The target is an archaeal ASCH domain-containing protein.

Target sequence: MVRATPLFMVKKEVFEWIKTGQKTIELRKGKAKAGDHAVFQCGRSILRGEIISKNEGMLSTLLRNLDFKEVIPSANSIEEAIAYIRKLYGTPDGTFTAYRFSLAR

Starting nanobody sequence: QVQLQESGGGLVQAGGSLRLSCAASGTIGSNYYTGWYRQAPGKQREWVAGIYGRDRTRYADFVKGRFTISRDNAKNTVFLQMNSLKPEDTAVYYCNRQGSGGKITNGPWGKGTQVTVSS

Predicted complex (target, then binder):
Amino acid sequence: MVRATPLFMVKKEVFEWIKTGQKTIELRKGKAKAGDHAVFQCGRSILRGEIISKNEGMLSTLLRNLDFKEVIPSANSIEEAIAYIRKLYGTPDGTFTAYRFSLAR
Amino acid sequence: QVQLQESGGGLVQAGGSLRLSCAASGTIGSNYYTGWYRQAPGKQREWVAGIYGRDRTRYADFVKGRFTISRDNAKNTVFLQMNSLKPEDTAVYYCNRQGSGGKITNGPWGKGTQVTVSS
């Protein structure tokens, strides 16, 4: 069994959303990475989670097929969520992967 | 692989209620998620509600207060109680379950169950 553990570097605000359970979906540009667990890191702090599922698609399509507040809890619309993601990761063109996760204890 | 069957749709007048069921066969792993989705003619499929892990629930803003998602673990079934239905709720409703293991879930949707709300 191959174990790969994607590491997602996140800023403090995002780390706190994950820690408090507000954010349970991580979006990243590109095709799905291998592995069934993920690590979220902010500075020296880490949180580890189980990846429940991975969905590949265009950003807007993904956000219509999930609760966008699970990605960007501060957003009040899909457009606000896209803007936040664009600010973090650049242009939204191309395939994104949505990683639904549940924190480990 | 979990197999899902949606049921409970039908024709109802505005203001009425329906309860949709999503029955599953097979074993669902820990930390699973079940979501309800809908697709109206000429529109893209959209998320409606989800139930996570033990009993955490979330709802799309457009259905807030009118729909309730729930689970009966003994029957391995997830329900969507739909109250105060409006004509704009007319759509085919689908359920989708996601288990553990980090699998890509771009798989096929079932046939769904038709909900038609008349004025």
């Amino acid at each position: 069994m191959v174990r790969a553990t994607p590491l997602f570097m996140v800023k403090k605000e995002v780390f706190e959303w994950i820690k408090t359970g507000q954010k349970t979906i991580e979006l990243r540009k590109g095709k799905a990475k291998a592995g069934d667990h993920a690590v979220f890191q902010c500075g020296r702090s880490i949180l580890r989670g189980e990846i429940i599922s991975k969905n590949e698609g265009m950003l807007s399509t993904l956000l219509r097929n999930l609760d966008f507040k699970e990605v960007i809890p501060s957003a009040n619309s899909i457009e606000e969520a896209i803007a936040y993601i664009r600010k973090l990761y650049g242009t939204p063109d191309g395939t994104f992967t949505a990683y639904r996760f549940s924190l480990a204890r | 692989q979990v197999q899902l069957q949606e049921s409970g749709g039908g024709l109802v007048q505005a203001g009425g209620s329906l309860r949709l069921s999503c029955a599953a066969s097979g074993t669902i792993g820990s930390n699973y998620y079940t979501g309800w989705y809908r697709q109206a003619p000429g529109k893209q499929r959209e998320w409606v509600a989800g139930i996570y892990g033990r009993d955490r629930t979330r709802y799309a803003d457009f259905v807030k207060g009118r729909f309730t998602i729930s689970r009966d673990n003994a029957k391995n079934t997830v329900f969507l109680q739909m109250n105060s239905l409006k004509p704009e709720d007319t759509a085919v409703y689908y359920c989708n379950r996601q288990g553990s293991g980090g699998k890509i879930t771009n798989g096929p949707w079932g046939k769904g169950t038709q909900v038609t709300v008349s004025s």

All structures and effects described here are computed predictions, not measurements.

## R58K/Q98Y

Problem: The parent sequence, meaning the best design so far, is initially the starting nanobody. What does R58K/Q98Y do to it?

Solution: It is expected to hurt greatly. In CDR2, R58 forms salt bridges with target D67 and E70, while CDR3's Q98 hydrogen-bonds to target S53 and R100. Lysine's shorter reach or tyrosine's bulk may disrupt these, but the mutant has no reliable pose to inspect.

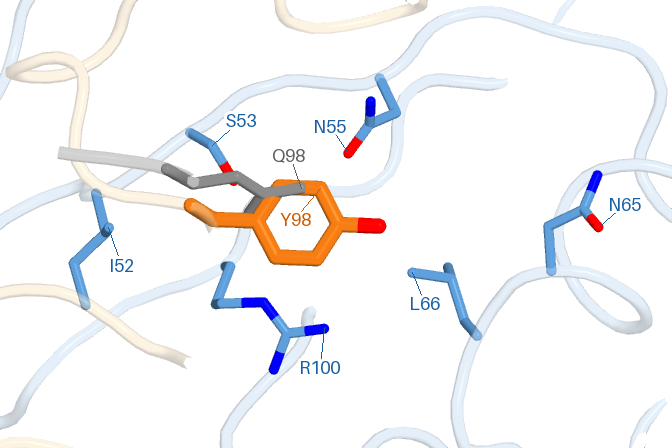
Q98Y is shown with the old side chain gray, the new one orange, and target residues, including S53 and R100, blue. Here and below, any dashes link polar atoms that lie close in one sampled model; the discussion ignores those that don't recur across predictions.

## N31T/G101E

Problem: How does N31T/G101E fare?

Solution: This pair should hurt badly, and its placement is uncertain. CDR1's N31 hydrogen-bonds to target E50, which threonine may not reach. CDR3's G101 lies near target D36 and E50, which could repel glutamate.

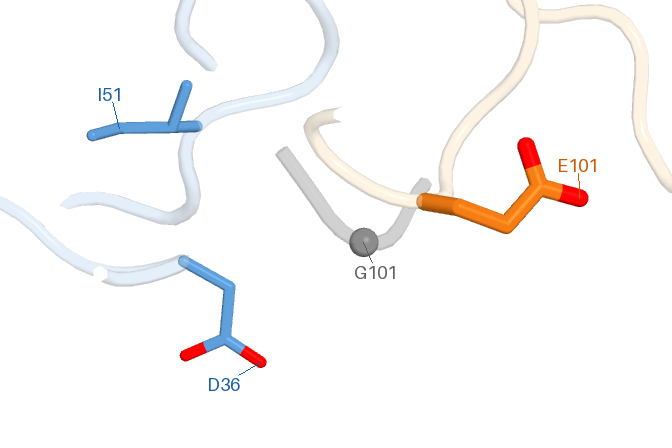
G101E appears with target D36 and I51.

## R58K/I104E

Problem: What follows from R58K/I104E?

Solution: Expect it to hurt severely, with no dependable pose. Besides altering R58's salt-bridging group, it puts a charge where CDR3's I104 rests against target A32 and K54, possibly spoiling nonpolar packing.

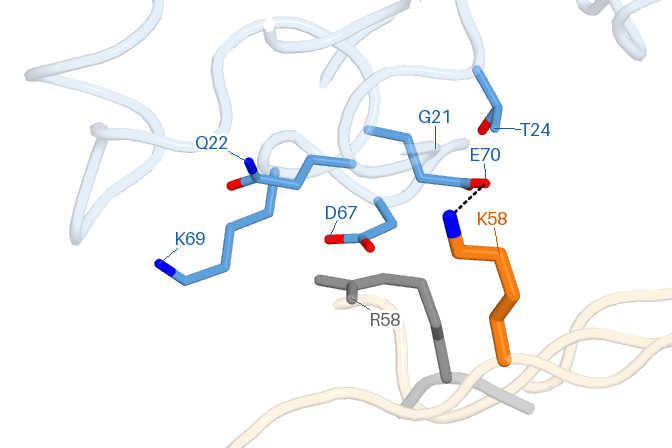
R58K is drawn with target D67, K69 and E70.

## T105G/N106D

Problem: Does T105G/N106D in CDR3 help or hurt?

Solution: It is expected to hurt greatly. Binder T105 hydrogen-bonds to target N55 and the K54 backbone, and binder N106 to the target's E56 backbone. Glycine and aspartate lack side-chain hydrogen-bond donors, which may matter, although the new contacts cannot be trusted.

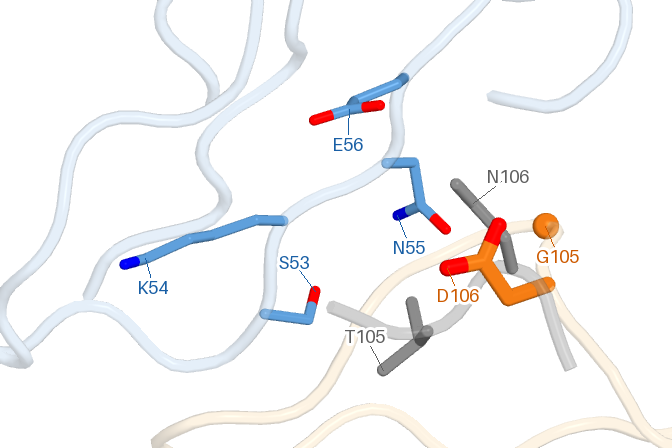
T105G/N106D is overlaid on the parent pose beside target K54, N55 and E56.

## Y33Q/S100L

Problem: What happens with Y33Q/S100L?

Solution: The mutations are predicted to hurt sharply, leaving the pose unresolved. CDR1 loses the Y33 ring that lies against target R100, and leucine may crowd CDR3 where S100 grazes target E50 and I52.

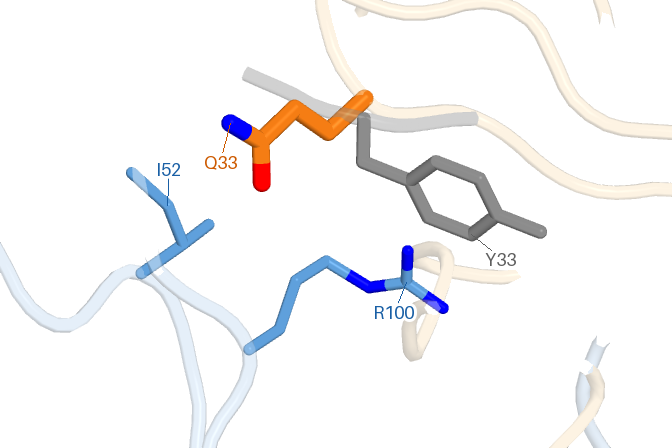
Y33Q is overlaid on the parent pose near target I52 and R100.

## Q98Y/N106Y

Problem: How do the CDR3 tyrosines of Q98Y/N106Y perform?

Solution: They should hurt considerably. The original amides hydrogen-bond to target S53, R100 and the E56 backbone. Large rings may not reproduce that geometry, and no convincing pose emerges.

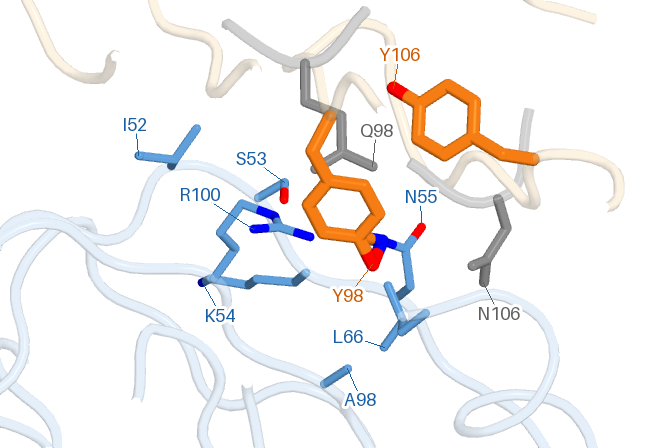
Q98Y/N106Y appears with target S53, N55 and R100.

## S100I/T105G

Problem: What is the effect of S100I/T105G in CDR3?

Solution: It is expected to hurt. Isoleucine only brushes target I52, while glycine keeps the backbone bond to target K54 but loses threonine's side-chain bonds. Elsewhere, binder Y52 gains packing against target I52, but binder Q98 and K103 lose bonds to target R100 and K54, respectively. The losses seem to outweigh the gain.

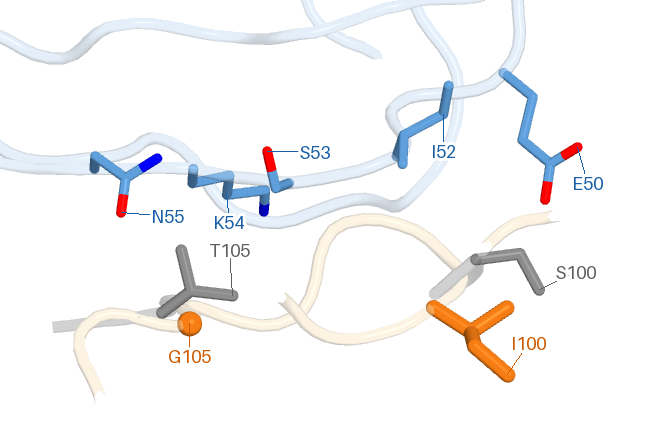
S100I/T105G is shown with target I52, K54 and N55.

## G102S/T105G

Problem: What about G102S/T105G?

Solution: This should hurt, and the pose is doubtful. Binder G102 bonds through its backbone to target I51 and K54, perhaps in a shape that serine strains. Losing the binder's T105 hydroxyl could also contribute.

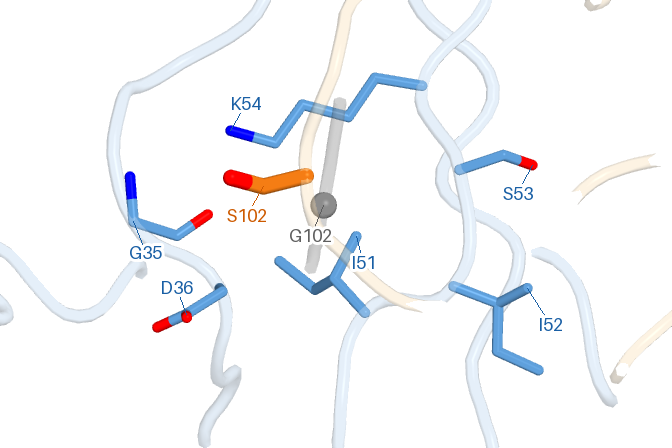
G102S is drawn with target I51 and K54.

## G99M/N106Q

Problem: How does CDR3 take G99M/N106Q?

Solution: The pair is expected to hurt heavily. Methionine adds bulk where binder G99 skims target I52, and the longer glutamine may misalign the bond to the target's E56 backbone. Without a credible pose, both remain guesses.

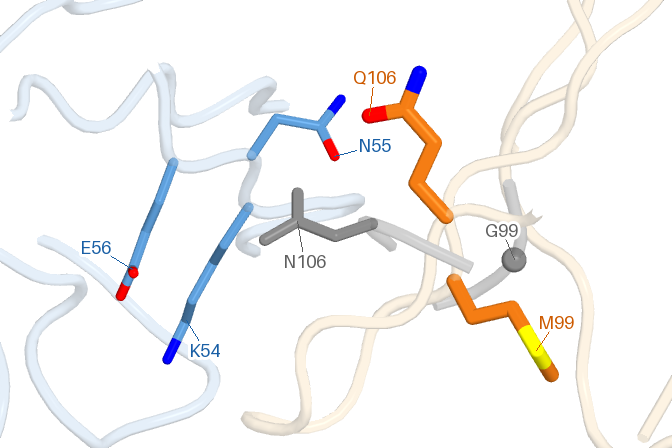
G99M/N106Q appears with target K54, N55 and E56.

## Y52R/G101R

Problem: What do the arginines of Y52R/G101R do?

Solution: They are expected to help greatly, and this mutant becomes the parent sequence. Where glycine made little contact, binder R101 forms salt bridges with target D36 and E50 and hydrogen-bonds to target H37. CDR2's R52, like the tyrosine before it, only grazes the target.

Binder R45 and N106 also gain contacts with target N65 and N55, respectively, while binder R58 loses its salt bridge to target E70. Matching the acidic patch around target D36 plausibly drives the gain, though neither mutation is tested alone.

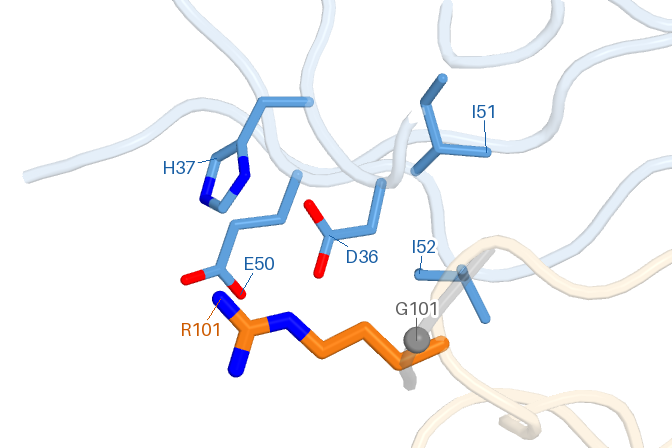
G101R is shown with target D36, H37 and E50.

## R58W/T105N

Problem: How does R58W/T105N compare with this parent sequence?

Solution: It should hurt greatly, and the nanobody docks differently. Binder position 58 trades its salt bridge with target D67 for contacts with target E50 and I52, while position 105 loses its hold on target S53, K54 and N55. Removing the arginine may release an anchor.

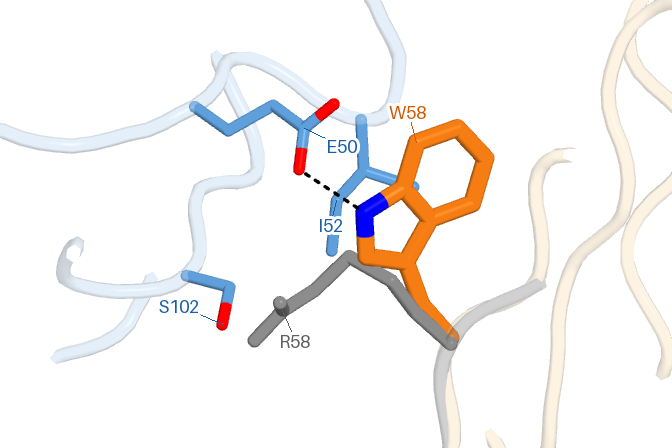
R58W is shown with the binders superposed near target E50, I52 and S102.

## Y33V/R101Q

Problem: Where does Y33V/R101Q lead?

Solution: Expect it to hurt badly, with no trustworthy placement. Valine probably cannot cover target R100 as tyrosine does, and neutral glutamine cannot form salt bridges with target D36 and E50.

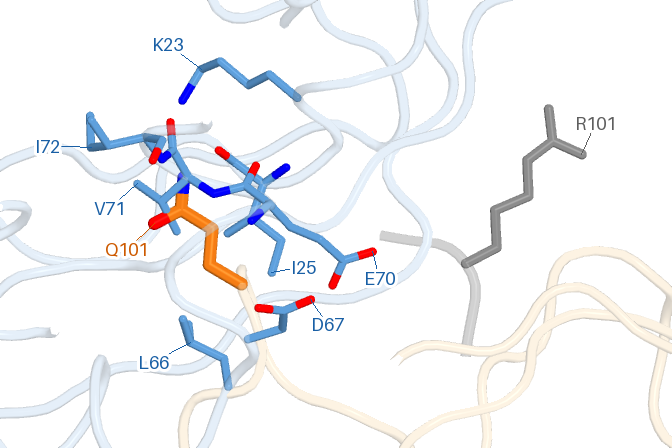
R101Q is overlaid on the parent pose, with target K23, D67 and E70 among the residues drawn.

## Q98E/N106D

Problem: What if Q98E/N106D turns CDR3 amides into acids?

Solution: The swap is predicted to hurt severely, and the pose becomes uncertain. Binder Q98 bonds to target S53 and R100, and binder N106 to the target's E56 backbone. Acids keep the shape but lose the donors, and target E56 may repel the aspartate.

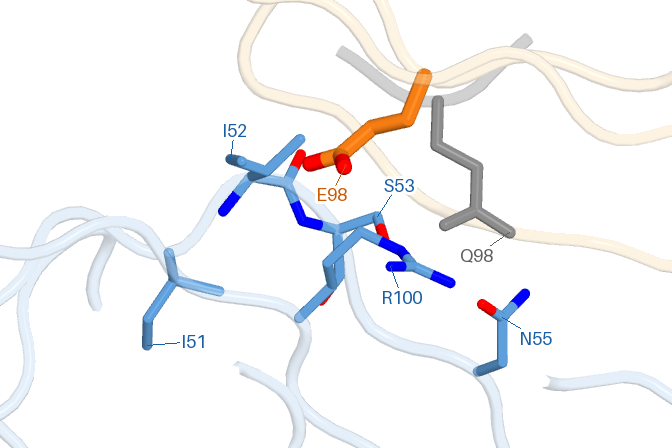
Q98E is overlaid on the parent pose beside target S53 and R100.

## G102F/I104D

Problem: What comes of G102F/I104D?

Solution: It should hurt a great deal. Phenylalanine may obstruct binder G102's close approach to target I51 and K54, while aspartate seems a poor substitute for isoleucine against target A32 and K54. No reliable pose is available to check either idea.

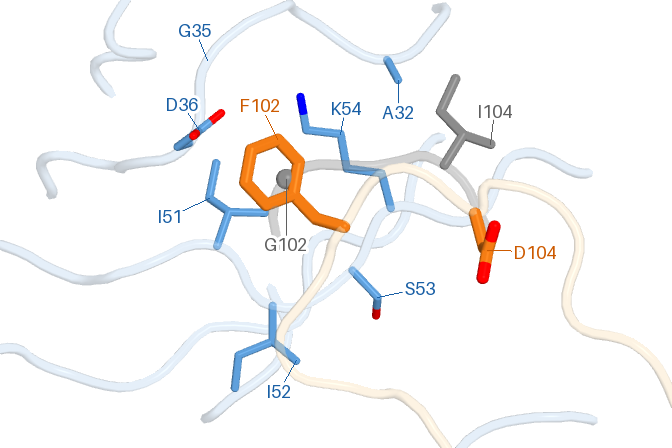
G102F/I104D appears with target A32, I51 and K54.

## R54N/S100Y

Problem: Does R54N/S100Y help or hurt?

Solution: It is expected to help, and both mutations join the parent sequence. CDR2's position 54 makes no lasting contact before or after, and binder Y100 merely skims target I52, losing serine's backbone bond there. These contacts do not explain the gain. It may be indirect: binder R52 gains a hydrogen bond to target T24 and a salt bridge to target E70, though it also nears the target's positive R100.

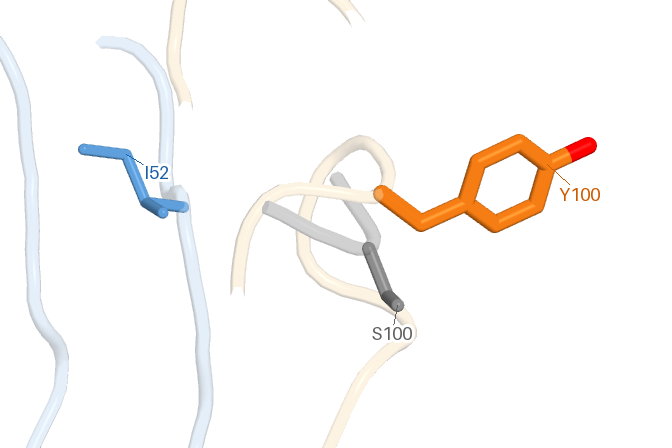
S100Y is drawn with target I52.

## Y33P/R101A

Problem: How does Y33P/R101A turn out?

Solution: This pair should hurt greatly, leaving the docking unclear. Proline removes the ring against target R100 and may distort CDR1. Binder R101 touches target D36 and E50 only lightly in this parent sequence, but alanine would forfeit any remaining charge attraction.

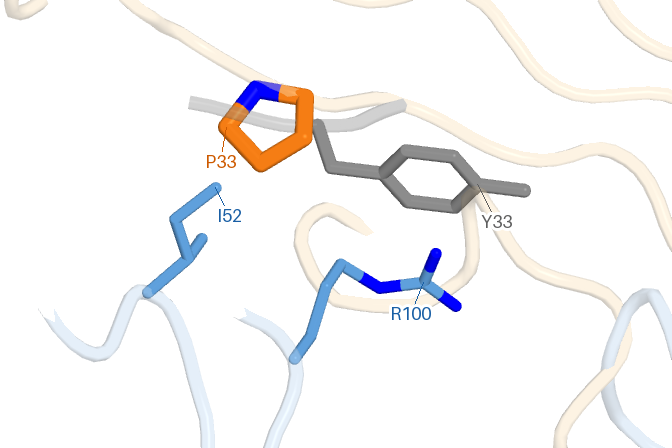
Y33P is overlaid on the parent pose near target I52 and R100.

## Y33K/R52E

Problem: What do the charge changes of Y33K/R52E bring?

Solution: They are expected to hurt sharply. Lysine replaces the ring beside positive target R100, and glutamate replaces an arginine bonded to target T24, E70 and the F101 backbone. Either could meet a like charge, though the pose is too uncertain to tell.

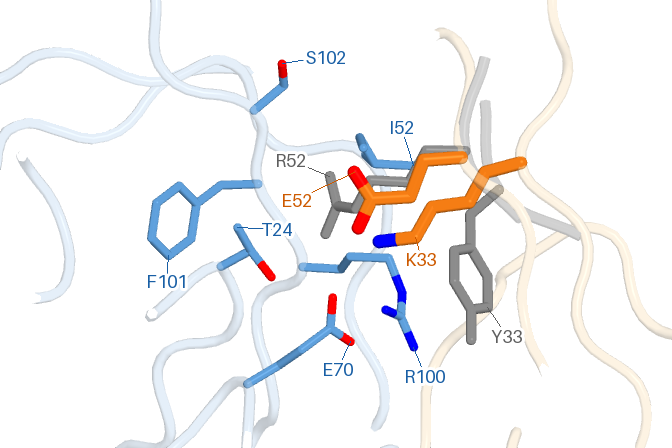
Y33K/R52E is overlaid on the parent pose with target T24, E70 and R100.

## R52Y/T105G

Problem: What results from R52Y/T105G?

Solution: It is expected to help, and both mutations are kept. The restored binder Y52 hydrogen-bonds to target T24, E70 and R100 and packs against target I52, E70 and R100. It gives up arginine's salt bridge but plausibly relieves repulsion from target R100.

Binder G105 pairs with the target's K54 backbone, which threonine only grazes in the parent sequence. Nearby, binder G99 gains a backbone bond to target I52 as binder G102 loses its own to target I51. Binder R58 and I104 add packing against target E70 and E56, respectively. Earlier mutants containing T105G fare worse than their parent sequence, so its effect may depend on context, or R52Y may outweigh its cost.

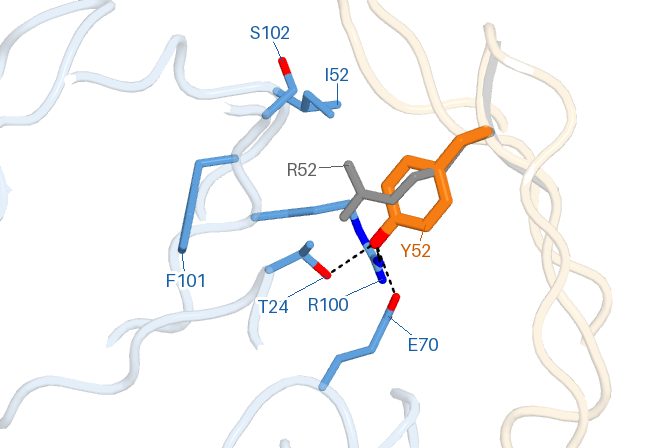
R52Y is shown with target T24, I52, E70 and R100.

## What the predictions favor

The best design overall is: QVQLQESGGGLVQAGGSLRLSCAASGTIGSNYYTGWYRQAPGKQREWVAGIYGNDRTRYADFVKGRFTISRDNAKNTVFLQMNSLKPEDTAVYYCNRQGYRGKIGNGPWGKGTQVTVSS

It carries R54N/S100Y/G101R/T105G, which together are expected to help greatly relative to the start, and its interface is predicted with confidence.

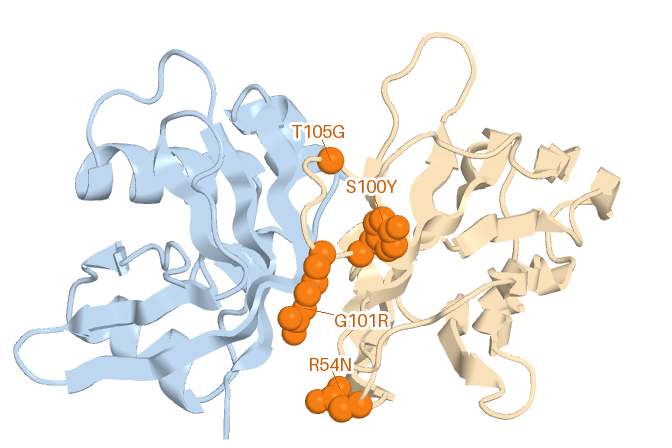
The final complex shows the target pale blue, the binder pale orange, and side chains that differ from the start as orange spheres.

The predictions favor arginines facing the target's acids: binder R101 at target D36 and E50, binder R58 at target D67, and binder R56 at target E70. Around target R100, they favor uncharged partners: tyrosines at binder positions 33 and 52, and a hydrogen-bonding glutamine at 98.

Along the target strand from I52 to E56, the favored CDR3 offers backbone bonds from G99 and G105, nonpolar packing from I104 and an amide at N106. Binder N31 adds a hydrogen bond to target E50, while framework residues Y37, Q44, R45 and W47, never varied here, cover target R64 to D67.

The predictions disfavor acids at binder positions 52, 98, 101, 104 and 106, larger residues at 99 and 102, and replacing Y33, R58, Q98 or R101. Because every mutant changes two positions, each single-position preference remains an inference.